# Changes to a minibinder against a viral HTH hxlR-type domain-containing protein

The target was a viral HTH hxlR-type domain-containing protein.

Target sequence: MTYSNGYRTRRGILNVLLHYHRENTEATNVMILSDLRGRYGMDIKYIGYELRKLAADGMIKRRVYPRERKRDTYSLTDKALNTYKEWII

Starting binder: MDLDELIEKLSEEQAYRLFVLDWGRERRLYEKYYESGELSEEEIAKIVSKEIDKIFIELAEQYLEGKITDEDIKALIKEFQ

A model of the two together, with the target as the first chain:
């Protein structure tokens, strides 16, 4: 079965965020980008689009730090945790 | 041209620059809509996604056509930091 690059990127983001969830950590955009490139060998062209789509779908949320812009994080919502357990395998 | 086709045509460096720019723009929109207090996080995310997708398509098309340069994008990035 062949998945689009966007779809593969979305799965990669969810896997990265699940990893950090299990470590009781939220992930910055840099952490997500670094893991997608280094751990999953994925091209990064879809990361911005797929992050927006996941947030719009209620699967992730972005925490904004007004005074520390580099600290903004992403984390899985309860909806995502209930939905994506099969992707971890 | 749809968004997927534009993304595929961009170089990795071009896509990264647009990601950095859009990340800053998204941030300002989140702050704006949080201040209103009227919207849930998911509602804000839907609005931000829709607004940024429109801007991304316009900029990516101009970028691929050579109408906007790397330097133009870098200047916009600084504006939205």
């Amino acid at each position: 079965m062949t998945y689009s690059n966007g779809y593969r990127t979305r799965r990669g983001i969810l896997n990265v965020l699940l990893h950090y969830h299990r470590e009781n950590t939220e992930a910055t955009n840099v952490m997500i980008l670094s893991d997608l490139r280094g751990r999953y060998g994925m091209d990064i062209k879809y990361i911005g689009y797929e992050l927006r789509k996941l947030a719009a779908d209620g699967m992730i949320k972005r925490r904004v730090y007004p005074r520390e812009r580099k600290r903004d994080t992403y984390s899985l919502t309860d909806k995502a945790l209930n939905t994506y357990k099969e992707w971890i395998i | 041209m749809d968004l997927d086709e534009l993304i595929e045509k961009l170089s990795e460096e071009q896509a990264y620059r647009l990601f950095v720019l859009d990340w800053g723009r998204e941030r300002r929109l989140y702050e704006k809509y949080y201040e209103s207090g009227e919207l849930s996080e998911e509602e804000i995310a839907k609005i931000v996604s829709k607004e940024i997708d429109k801007i991304f398509i316009e900029l990516a098309e101009q970028y691929l056509e050579g109408k906007i340069t790397d330097e133009d994008i870098k200047a916009l990035i600084k504006e939205f930091q």

All structures and effects on binding were computed predictions, not measurements.

## E to I at position 31, D to P at position 53

In the starting binder, the first reference, E31 touched target V64, while D53 met target Y49 and formed a salt bridge with R52. The candidate, set against the reference, was a far weaker predicted binder. It could not be placed reliably, possibly because proline, lacking an amide hydrogen, disrupted the binder's third helix.

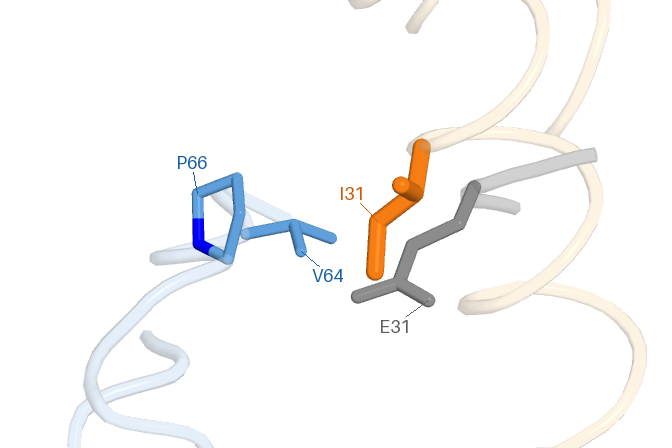
E to I at position 31 near target V64 and P66, with the old side chain gray, the new orange and target residues blue. Here and below, any dashes link polar atoms that lie close in one sampled model; the text follows the consensus of the predictions, so the two can differ.

## E to P at position 26, E to N at position 42

Binder E26 had paired with target R52 and R62, and E42 had touched target G58. Predicted affinity declined steeply from the reference. No dependable complex emerged; proline may have distorted the binder's second helix.

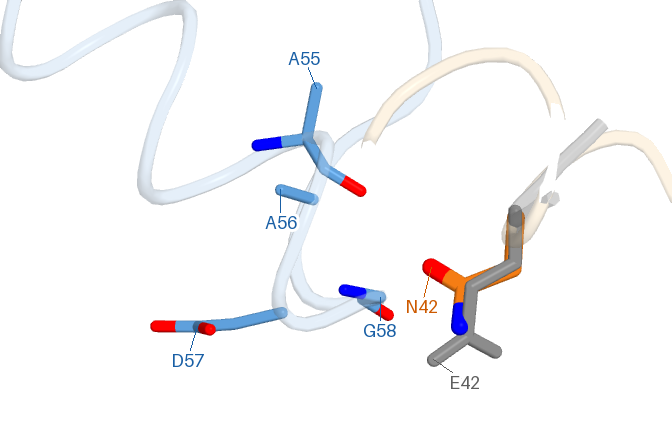
E to N at position 42, overlaid on the reference pose near target A55 through G58.

## E to S at position 26, R to G at position 27

Binder E26 had bridged two target arginines. R27 had paired with target D72 and contacted V64, Y65 and P66, but lay near the positive R62 and R69. This candidate was predicted to bind more strongly and became the reference.

S26 hydrogen-bonded to target R62, G27 made little contact, and binder W23 gained target T28 and the R69 backbone. Removing bulk and charge repulsion probably outweighed the lost salt bridges, although neither change was isolated.

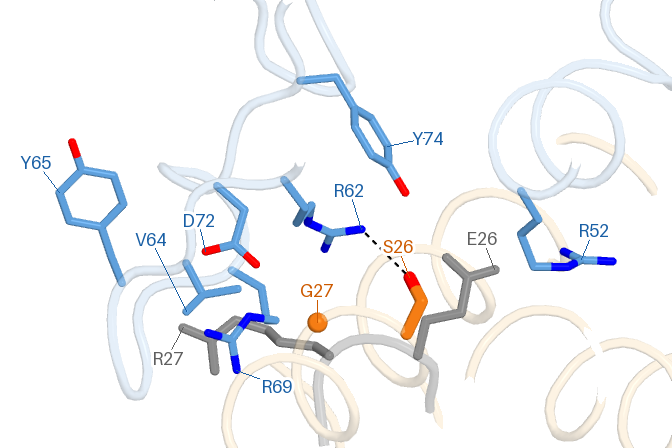
E to S at position 26 and R to G at position 27, among target R52, R62, R69 and D72.

## W to K at position 23, G to D at position 24

Binder W23 had nestled among target T28, N29, R62, R69, D72 and Y74, while G24 grazed R69. Prediction placed the candidate far below the reference. K23 still reached target N29, R62 and Y74, but likely could not replace the broad ring, and it brought positive charge beside R62. D24 added little contact.

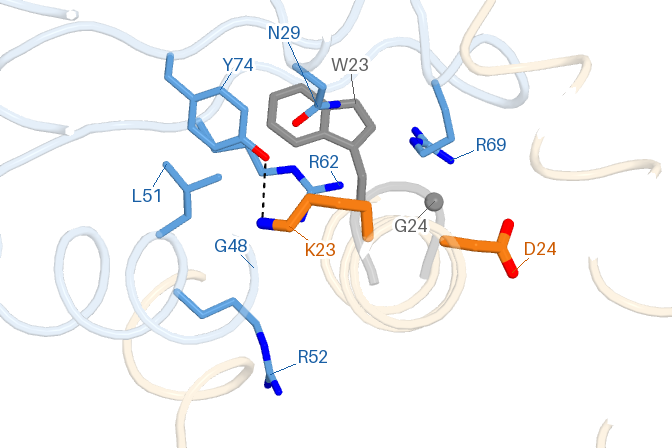
W to K at position 23 and G to D at position 24, near target N29, R62, R69 and Y74.

## Y to L at position 16, I to M at position 52

Binder Y16 had rested against target L33, and binder I52 against target R52. Predicted binding strength grew, and both changes entered the reference. L16 reached target I44 as well as L33, while M52 kept the R52 contact. Leucine may have fitted this aliphatic patch better, though methionine could also have contributed.

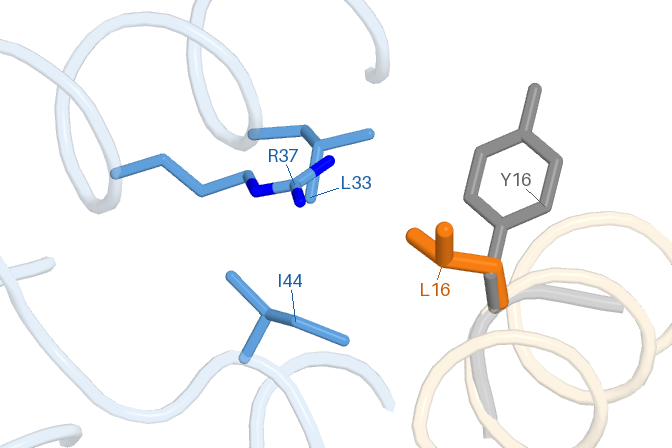
Y to L at position 16, beside target L33, R37 and I44.

## S to D at position 11, K to W at position 46

Binder S11 had skimmed target K45, and K46 had hydrogen-bonded to the target A56 backbone. The changes seemed to hurt predicted binding badly. No trustworthy arrangement remained to explain why, though tryptophan may have been too bulky there.

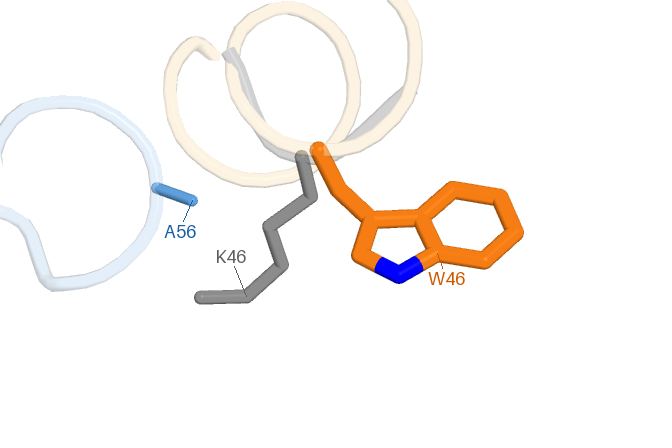
K to W at position 46, overlaid on the reference pose beside target A56.

## D to Y at position 22, E to M at position 31

Binder D22 and E31 had formed salt bridges with target R52 and R69, respectively. Against the reference, this candidate was a much weaker predicted binder. Its placement was uncertain, plausibly because neither replacement could balance an arginine's charge.

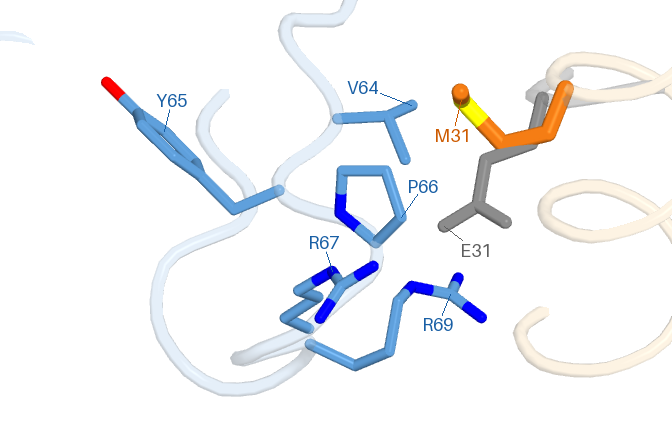
E to M at position 31, near target V64, P66 and R69.

## G to D at position 27, E to R at position 31

Binder G27 had only brushed target R62, V64, R69 and D72, while E31 met target P66 and R69. Computed affinity declined from the reference.

D27 paired with target R62 and R69, and R31 with target D72, but each also approached a like charge. The binder shifted, and its I7 left target K45 and Y46. The new bridges apparently did not repay that disturbance.

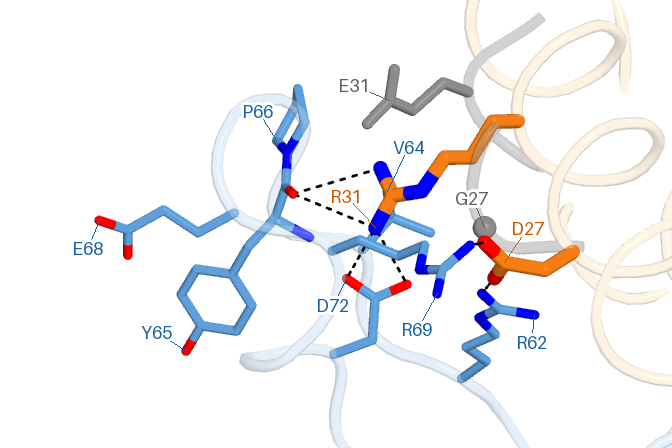
G to D at position 27 and E to R at position 31, among target R62, R69 and D72.

## E to D at position 8, G to R at position 27

Binder E8 had hydrogen-bonded to target N5, K45 and Y46; G27 had made scant contact. This candidate was predicted to bind more weakly than the reference. D8 lost target N5. R27 regained target D72, but binder W23 lost target T28 and L51, suggesting that arginine unsettled the nearby ring.

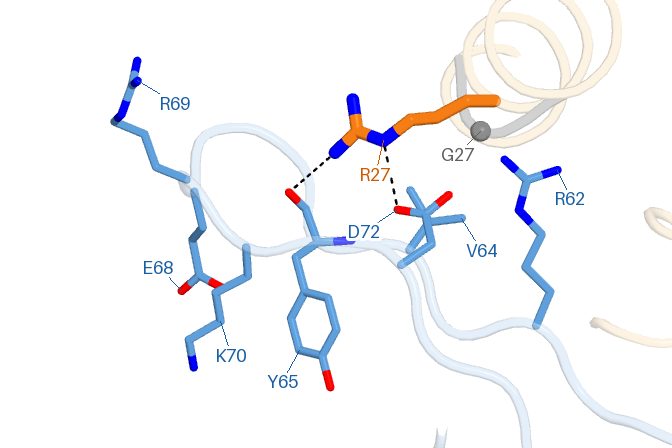
G to R at position 27, near target R62, Y65, R69 and D72.

## E to W at position 12, D to T at position 22

Binder E12 had paired with target R37 and touched I44, while D22 paired with target R52. Modelling put the candidate far below the reference. No convincing binding mode appeared, perhaps because two salt bridges were removed together.

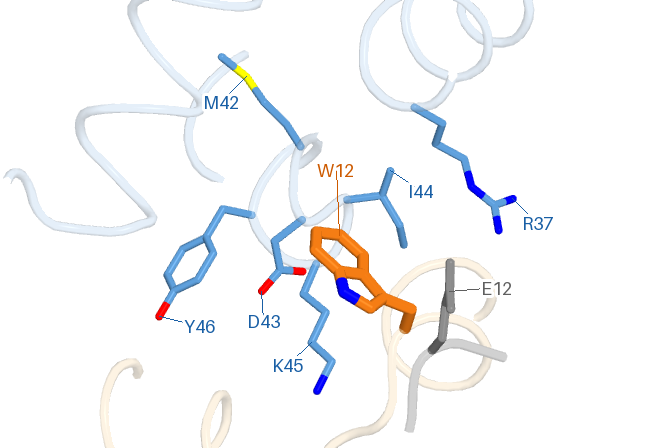
E to W at position 12, overlaid on the reference pose near target R37 and I44.

## G to I at position 27, A to V at position 45

Binder G27 had lain near target R62 and R69, and A45 against target A55. Predicted binding strength shrank sharply. The complex was left unresolved; either branched side chain might have crowded the interface.

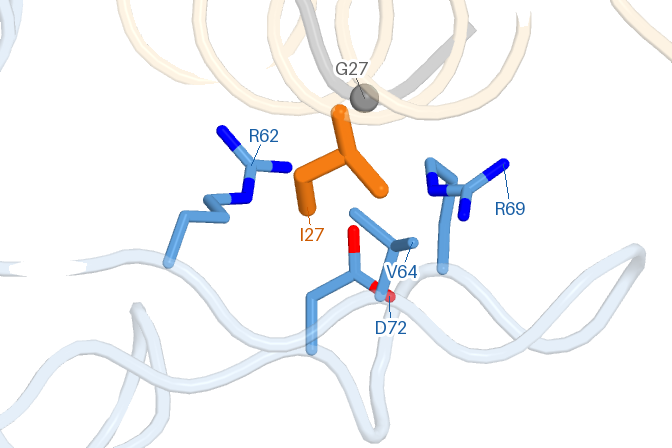
G to I at position 27, overlaid on the reference pose among target R62, V64, R69 and D72.

## G to E at position 27, A to F at position 45

The same small binder residues, near target R62 and A55, were enlarged differently. The changes seemed to hurt modelled binding greatly. E27 paired with target R62 and F45 touched target A56, but binder W23 lost target T28, N29 and its hydrogen bond to R62. Added bulk probably unseated the tryptophan.

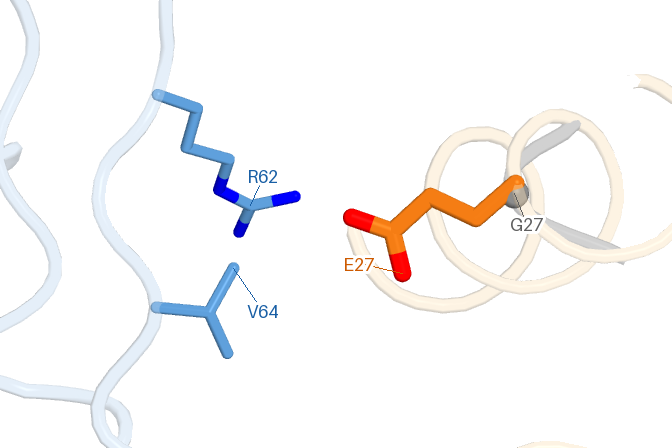
G to E at position 27 near target R62 and V64, with the reference overlaid on the new pose.

## G to A at position 24, E to H at position 31

Binder G24 had grazed target R69, with which E31 formed a salt bridge. The candidate was a weaker predicted binder than the reference. A24 added little, and H31 kept target P66 without the bridge. Losing the negative charge was a plausible cause, though alanine's effect was not separated.

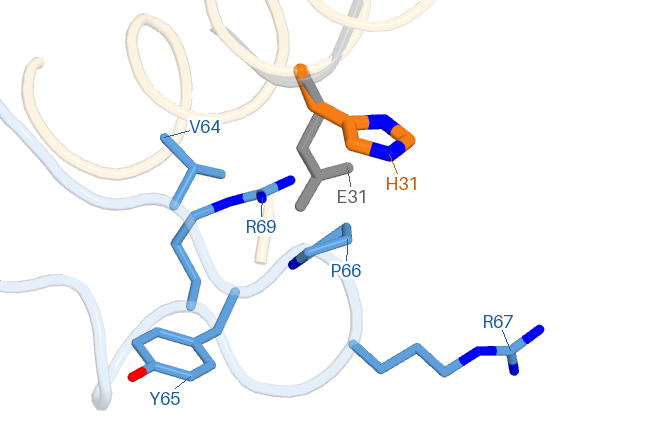
E to H at position 31, near target P66 and R69.

## E to L at position 8, Y to A at position 34

Binder E8 had made its hydrogen bonds near the like-charged target D43. Y34 had touched target V64 and bonded to the R62 backbone. Predicted affinity showed no real departure from the reference, which was retained. L8 scarcely reached the target and A34 made no lasting contact, so the old interactions may have been dispensable, or offset by relieved repulsion.

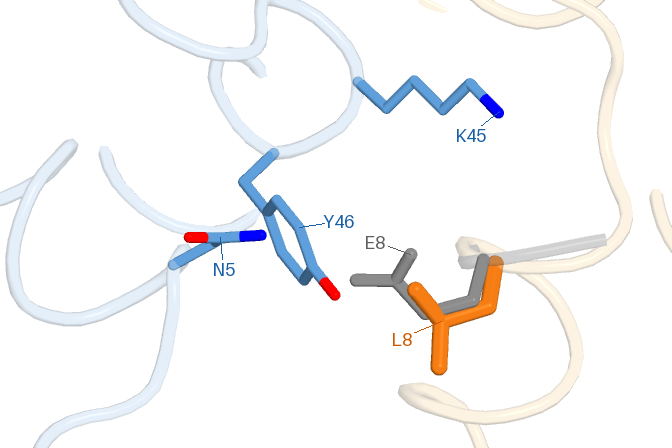
E to L at position 8, near target N5, K45 and Y46.

## Y to M at position 30, S to T at position 49

Binder Y30 had lain against target R62 and V64, and S49 against target R52. This candidate was expected to bind more weakly than the reference. M30 kept both partners, and T49 added target A56 and another hydrogen bond to R52. However, binder W23 lost target T28, L51 and its bond to R69 while gaining one to Y74, possibly a poor exchange.

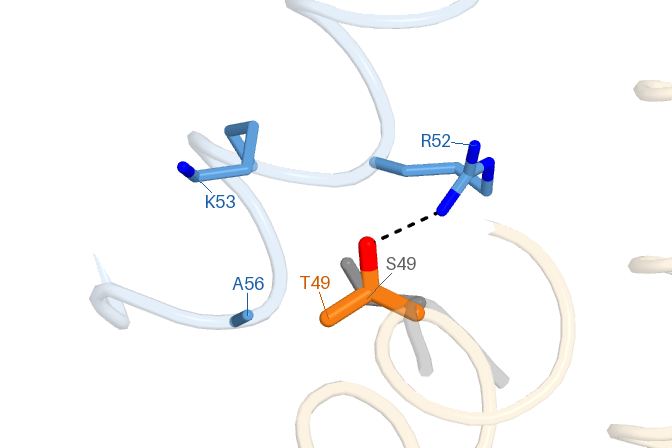
S to T at position 49, beside target R52, K53 and A56.

## R to S at position 28, Y to F at position 30

Binder R28 had hardly reached target R69, while Y30 contacted target R62 and V64. Prediction placed the candidate about level with the reference, and neither change was kept. S28 stayed peripheral and F30 retained only R62, suggesting that an aromatic ring sufficed without the hydroxyl.

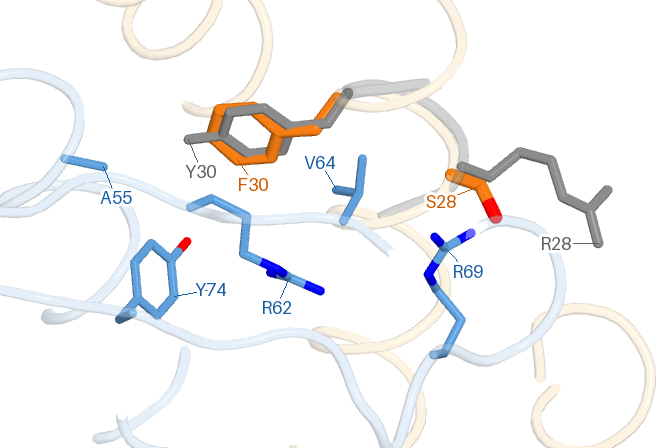
R to S at position 28 and Y to F at position 30, near target R62, V64 and R69.

## The resulting binder and the target's preferences

The best design carried E to S at position 26, R to G at position 27, Y to L at position 16 and I to M at position 52. Its predicted binding was far better than the starting binder's, with a confidently modelled interface.

Final binder: MDLDELIEKLSEEQALRLFVLDWGRSGRLYEKYYESGELSEEEIAKIVSKEMDKIFIELAEQYLEGKITDEDIKALIKEFQ

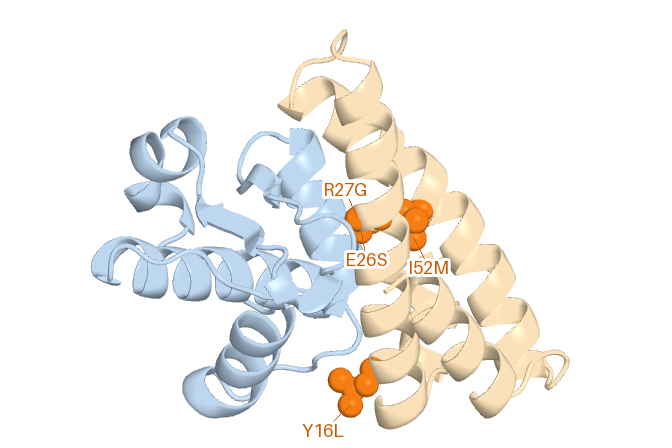
The final complex, with the target pale blue, the binder pale orange and changed side chains as orange spheres.

Because changes came in pairs, preferences at single positions remained inferences. The predictions favored an interface centred on the binder's second helix: a broad aromatic ring at 23, small residues at 26 and 27, and leucine at 16 against target L33 and I44. They also favored acidic binder residues at 12, 22 and 31, facing target R37, R52 and R69. On the third helix, the favored design kept a small A45 and set M52 and D53 against target R52. Binder positions 8, 28 and 34 tolerated substitution, and 30 accepted phenylalanine.

The predictions disfavored proline within helices, removal of those acids, and added bulk at binder positions 27, 45 and 46. Candidates that gained salt bridges or hydrogen bonds while loosening the packing of binder W23 fared worse.